# A nanobody against the HMA domain of a Phytohabitans suffuscus protein

A phenylalanine stands out from a helix of the target, an HMA domain-containing protein from Phytohabitans suffuscus, with a methionine and an aspartate about one turn further along. The binder is a nanobody of 118 residues, numbered sequentially rather than by an antibody convention.

Target sequence: MPAAFSLTVAGMTTAFTAMDVVSIVENLPGVHRAQASVPAGRVVVDADPAGIDPHTLAAVLTTAGYPSLLEQP

Starting nanobody: EVQLVESGGGLVQPGGSLRLSCAASGYTSSILVRGWYRQAPGKGREFVAAISSGGRTLYADSVKGRFTISRDNSKNTVYLQMNSLRAEDTAVYYCAALARIGGPRDYWGQGTQVTVSS

Here is the predicted structure of the unmutated complex.
Amino acid sequence: MPAAFSLTVAGMTTAFTAMDVVSIVENLPGVHRAQASVPAGRVVVDADPAGIDPHTLAAVLTTAGYPSLLEQP
Amino acid sequence: EVQLVESGGGLVQPGGSLRLSCAASGYTSSILVRGWYRQAPGKGREFVAAISSGGRTLYADSVKGRFTISRDNSKNTVYLQMNSLRAEDTAVYYCAALARIGGPRDYWGQGTQVTVSS
Repeated sequence: MPAAFSLTVAGMTTAFTAMDVVSIVENLPGVHRAQASVPAGRVVVDADPAGIDPHTLAAVLTTAGYPSLLEQP
Repeated sequence: EVQLVESGGGLVQPGGSLRLSCAASGYTSSILVRGWYRQAPGKGREFVAAISSGGRTLYADSVKGRFTISRDNSKNTVYLQMNSLRAEDTAVYYCAALARIGGPRDYWGQGTQVTVSS
């Protein structure tokens, strides 16, 4: 079943960084769509949790230079 | 490092068109996003348009339907086709790139003046 996961993303402060964040996440297996908000410092990811561990989303973004945390529901 | 060189600015009448170019050199394989910002006198710099390495585009609402960003990867060049120009489009247009060199890093061109005036 698809689900939505929210992450707090540091360093995503411009349209360009938001596009990079969305591109990184949308290229991961199991991810259907990502939507970034620069004012909120947040990305919402629609993904299949059977296809990706949501903690992997935070780890991948952090490794790419955007320190990130999975938000609690 | 990444270097960006803009060209194509000028004076144009309302309703006219211009095409801006931005050629990139240096570590161009590290570029993740390219695009354009603009700054009118006395105002902050505002996002105009961007294209990702995968070809995804994004536009500011104020330019949607009038401006088109495109790229020619063989020349490491992005273009901004500006149609239906209005006086409020008058600004210095800056080419910009985001690259990953260590972490994400911004690069800027020198700027090119676009003036829309009768």

Every structure and outcome here is predicted by computation, and none comes from an assay.

At the start, the binder's Val33, Tyr37, Phe47, Ala50, Ala96 and Leu98 surround the target's Phe16. Binder Arg100 and Arg56 form salt bridges with target Asp20 and Glu26, respectively. Swaps are always in the binder, and each mutant is built on and compared with the baseline, the best design so far.

## CDR3 and its neighbours along the target helix

For Leu32→Arg/Arg56→Tyr/Leu98→Phe, predicted affinity falls far below the baseline. Leu32 in CDR1 lies against the target's Asp20, and Leu98 in CDR3 against Phe16, Thr17 and Asp20. The mutant has no reliable placement on the target. Crowding at 32 or 98 could contribute, as could removing the CDR2 arginine that pairs with Glu26.

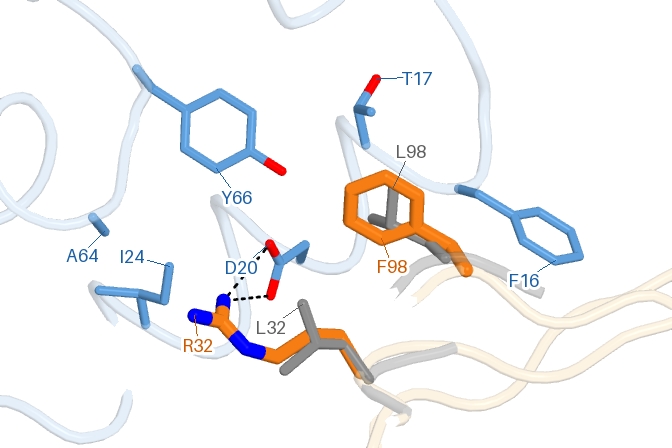
Leu98→Phe and Leu32→Arg near target Phe16, Thr17 and Asp20, with old side chains gray, new ones orange and target residues blue. The close-ups each come from a single predicted structure, whose polar contacts are dashed; the text goes by what most predictions agree on, which may be fewer bonds.

Under Leu98→Trp alone, the modelled interaction is strongly disfavoured. Leucine's fit against the target helix gives way to an uncertain binding mode. Tryptophan is also hydrophobic, so its broad, rigid ring is the likely problem.

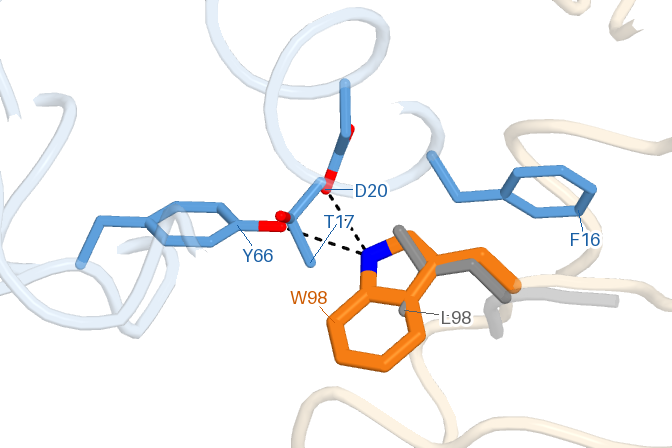
Leu98→Trp beside target Phe16, Thr17, Asp20 and Tyr66.

Carrying Leu32→Ile/Leu98→Ala/Arg100→Asn, the binder is expected to bind much worse, and again the complex is unresolved. Alanine removes most of the side chain at 98. Short, neutral asparagine cannot reproduce Arg100's salt bridge to target Asp20 and may not reach its hydrogen-bond partner, the Ala64 backbone. The swaps' separate effects are unknown.

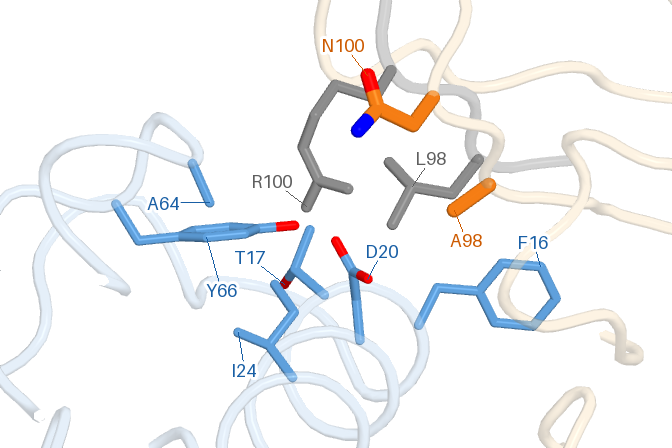
Leu98→Ala and Arg100→Asn near target Phe16, Thr17, Asp20 and Ala64.

Given Pro104→Ala, predicted binding drops. The CDR3 proline rests on the target loop at Gly65 and Tyr66, whereas alanine only grazes Tyr66. The ring probably supplies packing surface and may also stiffen CDR3.

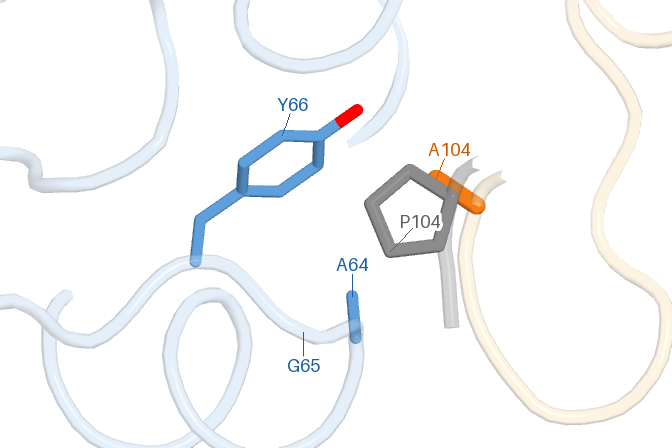
Pro104→Ala beside target Ala64, Gly65 and Tyr66.

Leu32→Ala/Ser52→Asn/Leu98→Ile is a worse binder in the model. Ala32 nearly loses target Asp20, and Ile98 keeps Phe16 but lets go of Thr17 and Asp20. In CDR2, Asn52 packs against Met19 and Ser23, where serine only brushed Met19, and binder Val33 gains Asp20. These gains apparently fail to cover the losses, so the starting design remains the baseline.

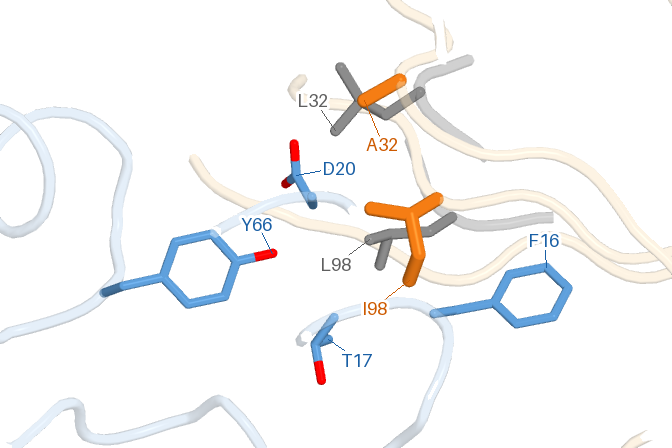
Leu98→Ile and Leu32→Ala near target Phe16, Thr17, Asp20 and Tyr66.

## The surface facing Phe16, Met19 and Asp20

For Val33→Ile/Leu58→Glu/Ala96→Gly, predicted affinity rises, and all three swaps enter the baseline. Ile33 in CDR1 keeps target Phe16 and Met19 and extends to Asp20, although Leu32 loses its packing there. Glu58 in CDR2 lies against Met19 as leucine did.

Gly96 in CDR3 has little contact with Phe16, but the framework engages further: Trp108 now packs on that ring, and Tyr37 hydrogen-bonds to the backbone of target Ala15. Removing a methyl at 96 may let the target settle closer, though no swap can be credited alone.

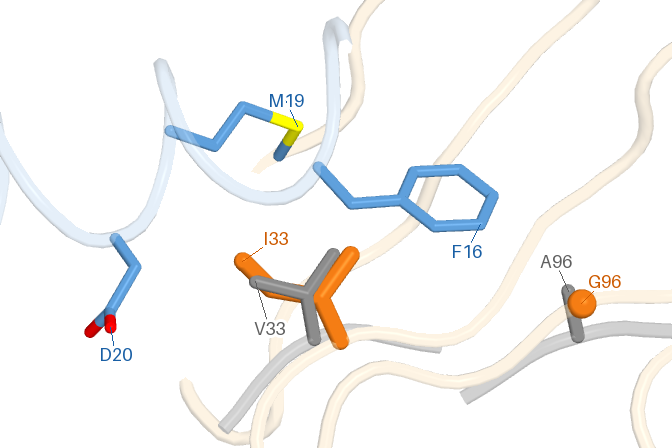
Val33→Ile and Ala96→Gly around target Phe16, Met19 and Asp20.

Under Leu32→Ile, the modelled interaction is favoured, and the swap is kept. Leucine only skims target Asp20 in this background, and isoleucine restores the packing, perhaps because it branches nearer the backbone. The same swap appeared earlier alongside Leu98→Ala/Arg100→Asn, a reminder that a combination's outcome does not describe each member.

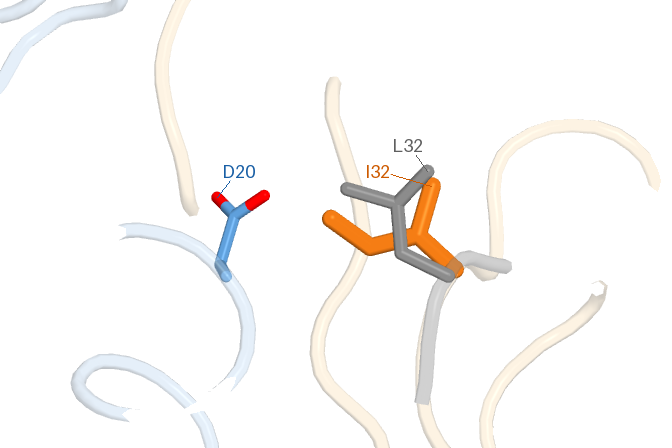
Leu32→Ile beside target Asp20.

Carrying Glu58→Tyr/Ala97→Phe, the binder is predicted to bind far worse than the baseline. Tyr58 still packs against target Met19, and framework Phe47 joins it. Phe97 in CDR3, like alanine, hardly meets Phe16. These contacts do not explain the loss.

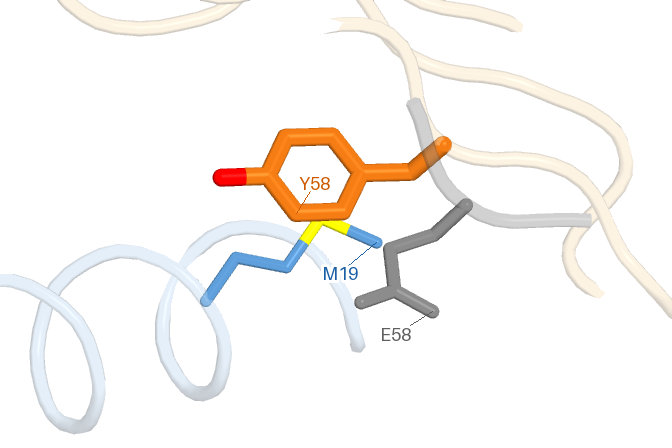
Glu58→Tyr beside target Met19.

Given Gly35→Trp/Ser52→Asn, computed binding drops steeply, and no dependable complex emerges. Gly35 in CDR1 lies just within reach of target Phe16, and Ser52 at the edge of Met19. Tryptophan may occupy space that Phe16 needs, although its effect is not separated from asparagine's.

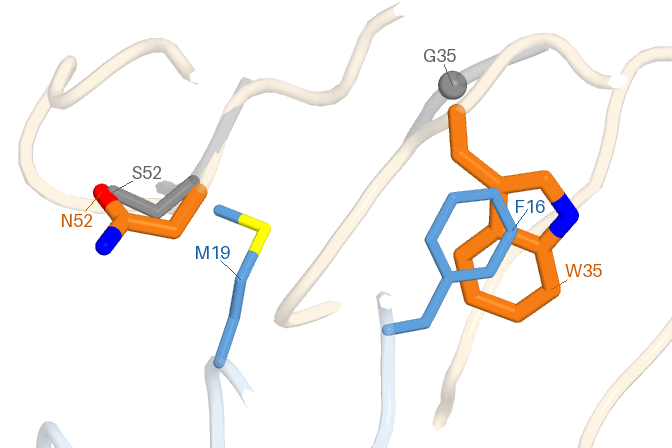
Gly35→Trp and Ser52→Asn laid onto the earlier design's pose, near target Phe16 and Met19.

Ala50→Gly/Gly103→Lys is a weaker binder by prediction. The CDR2 alanine packs against target Phe16 and Met19, while glycine retains only a faint contact with Met19. In CDR3, Gly103 brushes Ala64, but lysine finds no stable partner. A gap left by the missing methyl is plausible, as is a change in CDR3's shape.

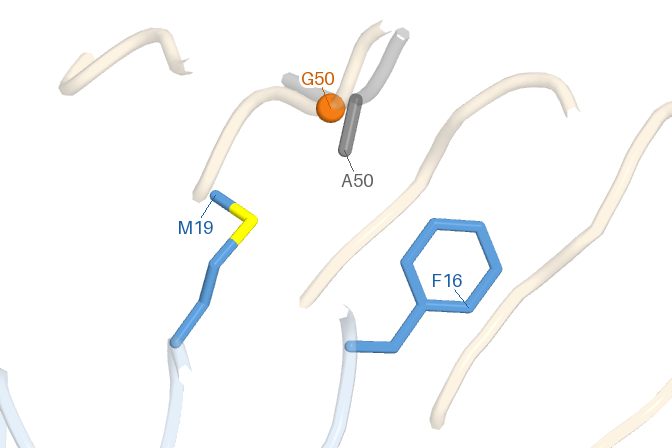
Ala50→Gly beside target Phe16 and Met19.

For Arg34→Ser, predicted affinity stays about level, and the baseline keeps arginine. Both side chains at this CDR1 position are marginal to target Phe16, consistent with length and charge mattering little here.

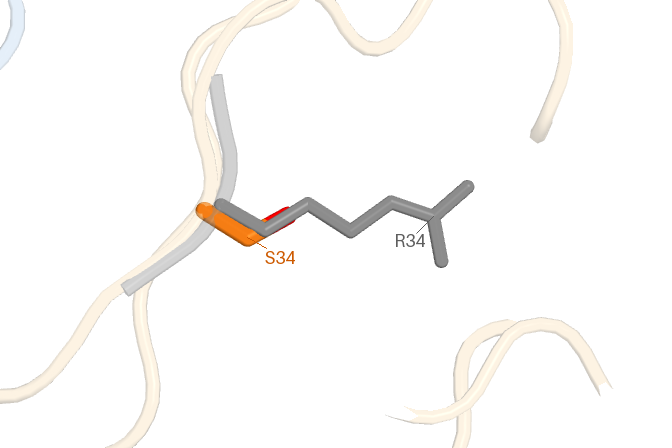
Arg34→Ser, with no target residue close enough to be drawn.

Under Ala50→Tyr, the modelled interaction is strongly disfavoured. Tyrosine still contacts target Phe16 and Met19, but binder Glu58 loses Met19 while Arg56 packs against it. The large ring probably distorts the fit around the methionine. Together with the glycine mutant, this suggests a space suited to a methyl group.

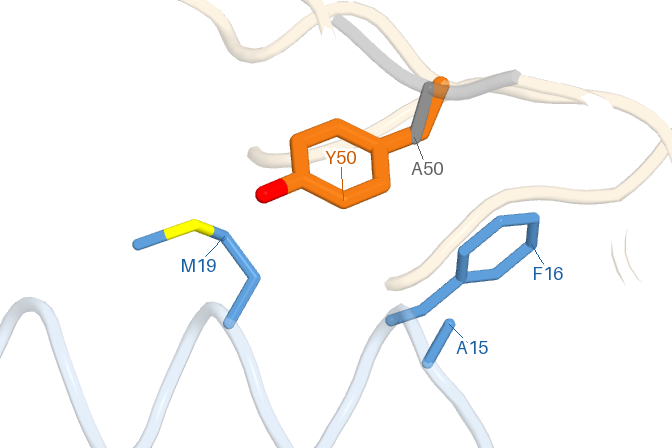
Ala50→Tyr beside target Ala15, Phe16 and Met19.

## Charged side chains and the surrounding packing

Carrying Arg100→Lys, the binder is expected to bind much like the baseline, which retains arginine. Lysine preserves the salt bridge to target Asp20 but loses the hydrogen bond to the Ala64 backbone. A long, positive side chain therefore seems more important than that extra bond.

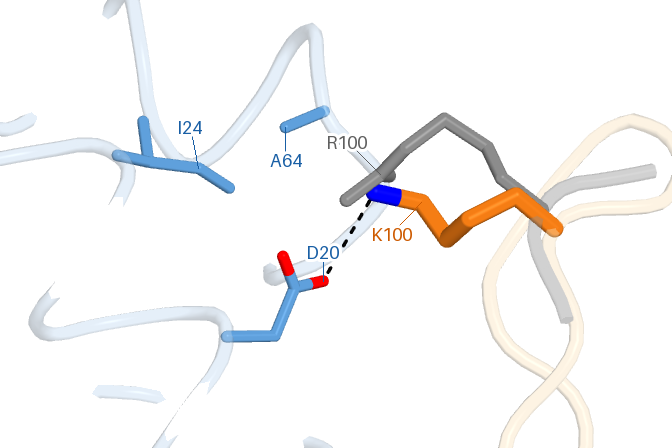
Arg100→Lys near target Asp20, Ile24 and Ala64.

Given Arg56→Phe/Leu98→Gly, predicted binding drops sharply, leaving the binder's placement uncertain. In this baseline Arg56 only grazes target Met19, whereas Leu98 packs against Phe16, Thr17 and Asp20. Emptying position 98 is the likelier cause, though the pair cannot establish it.

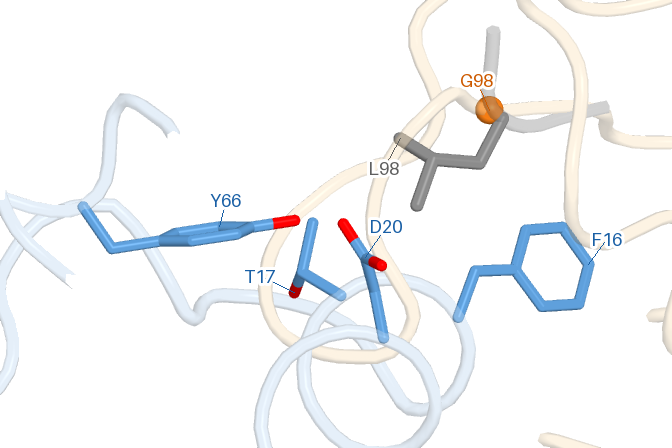
Leu98→Gly laid onto the earlier design's pose, near target Phe16, Thr17, Asp20 and Tyr66.

Gly35→Asn/Arg100→His/Asp106→Ser is a far worse binder in the model, with no trustworthy arrangement on the target. Asparagine adds polar bulk near target Phe16. Histidine, short and mostly neutral, is an unlikely substitute in the salt bridge to Asp20. Serine replaces a CDR3 aspartate that scarcely reaches Thr14. Any of these could contribute.

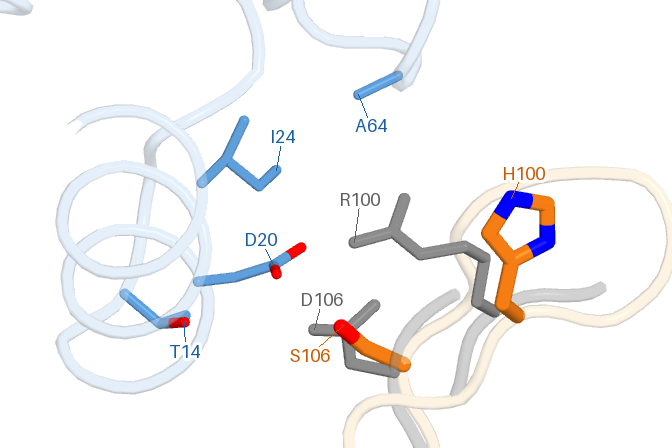
Arg100→His and Asp106→Ser laid onto the earlier design's pose, near target Thr14, Asp20 and Ala64.

For Arg34→Met/Asp106→Glu, predicted affinity rises, and both swaps are carried forward. Glutamate, one methylene longer than aspartate, packs against target Thr14 and hydrogen-bonds to it. Met34 has no steady contact, where arginine brushed Phe16. The contacts point to Glu106, but an indirect contribution from Met34 remains possible.

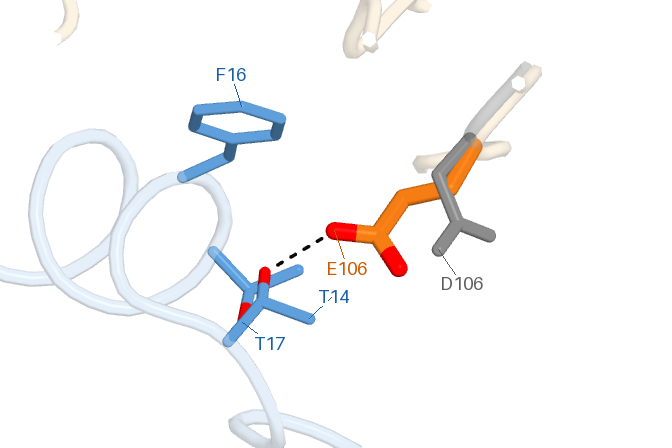
Asp106→Glu beside target Thr14, Phe16 and Thr17.

## The whole interface

This mutant is the best design overall, carrying Leu32→Ile/Val33→Ile/Arg34→Met/Leu58→Glu/Ala96→Gly/Asp106→Glu. It is predicted to bind far better than the start, with a confidently modelled interface.

Final nanobody: EVQLVESGGGLVQPGGSLRLSCAASGYTSSIIIMGWYRQAPGKGREFVAAISSGGRTEYADSVKGRFTISRDNSKNTVYLQMNSLRAEDTAVYYCGALARIGGPREYWGQGTQVTVSS

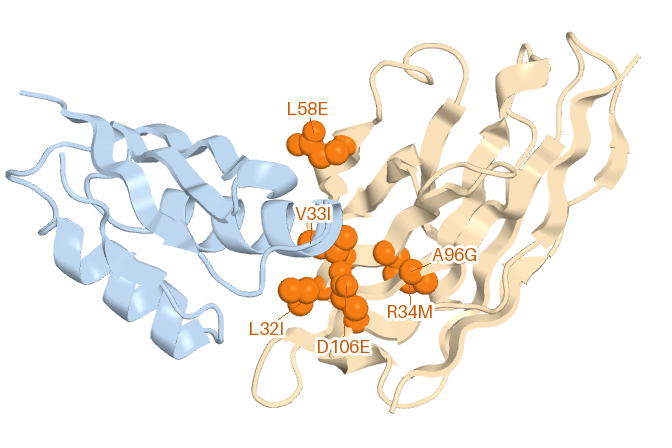
The final complex, with the target pale blue, the binder pale orange and side chains that differ from the start as orange spheres.

The predictions favour a close-fitting hydrophobic pocket for the target's Phe16, lined by the binder's Ile33, Tyr37, Phe47, Ala50, Leu98 and Trp108. The best design has glycine at 35 and 96, which probably leaves room for the ring. Leucine suits 98, where every mutant with a replacement fares worse, although only tryptophan is tested alone. Binder Ile33, Ala50 and Glu58 cover target Met19.

Around that core, the target's Asp20 appears to want isoleucine packing from binder position 32 and a long cation at 100, either arginine or lysine. Proline at 104 suits the target's Gly65 and Tyr66, and glutamate at 106 reaches Thr14. The final model also retains Tyr37's hydrogen bond to the Ala15 backbone and shows Arg56 paired with Glu26.

The clearest things to avoid are large aromatic rings at binder positions 50 and 98 and alanine in place of Pro104. On the less direct evidence of combined swaps, the predictions also argue against adding a side chain at 35, trimming 50 or 98, and giving up the positive charge at 100.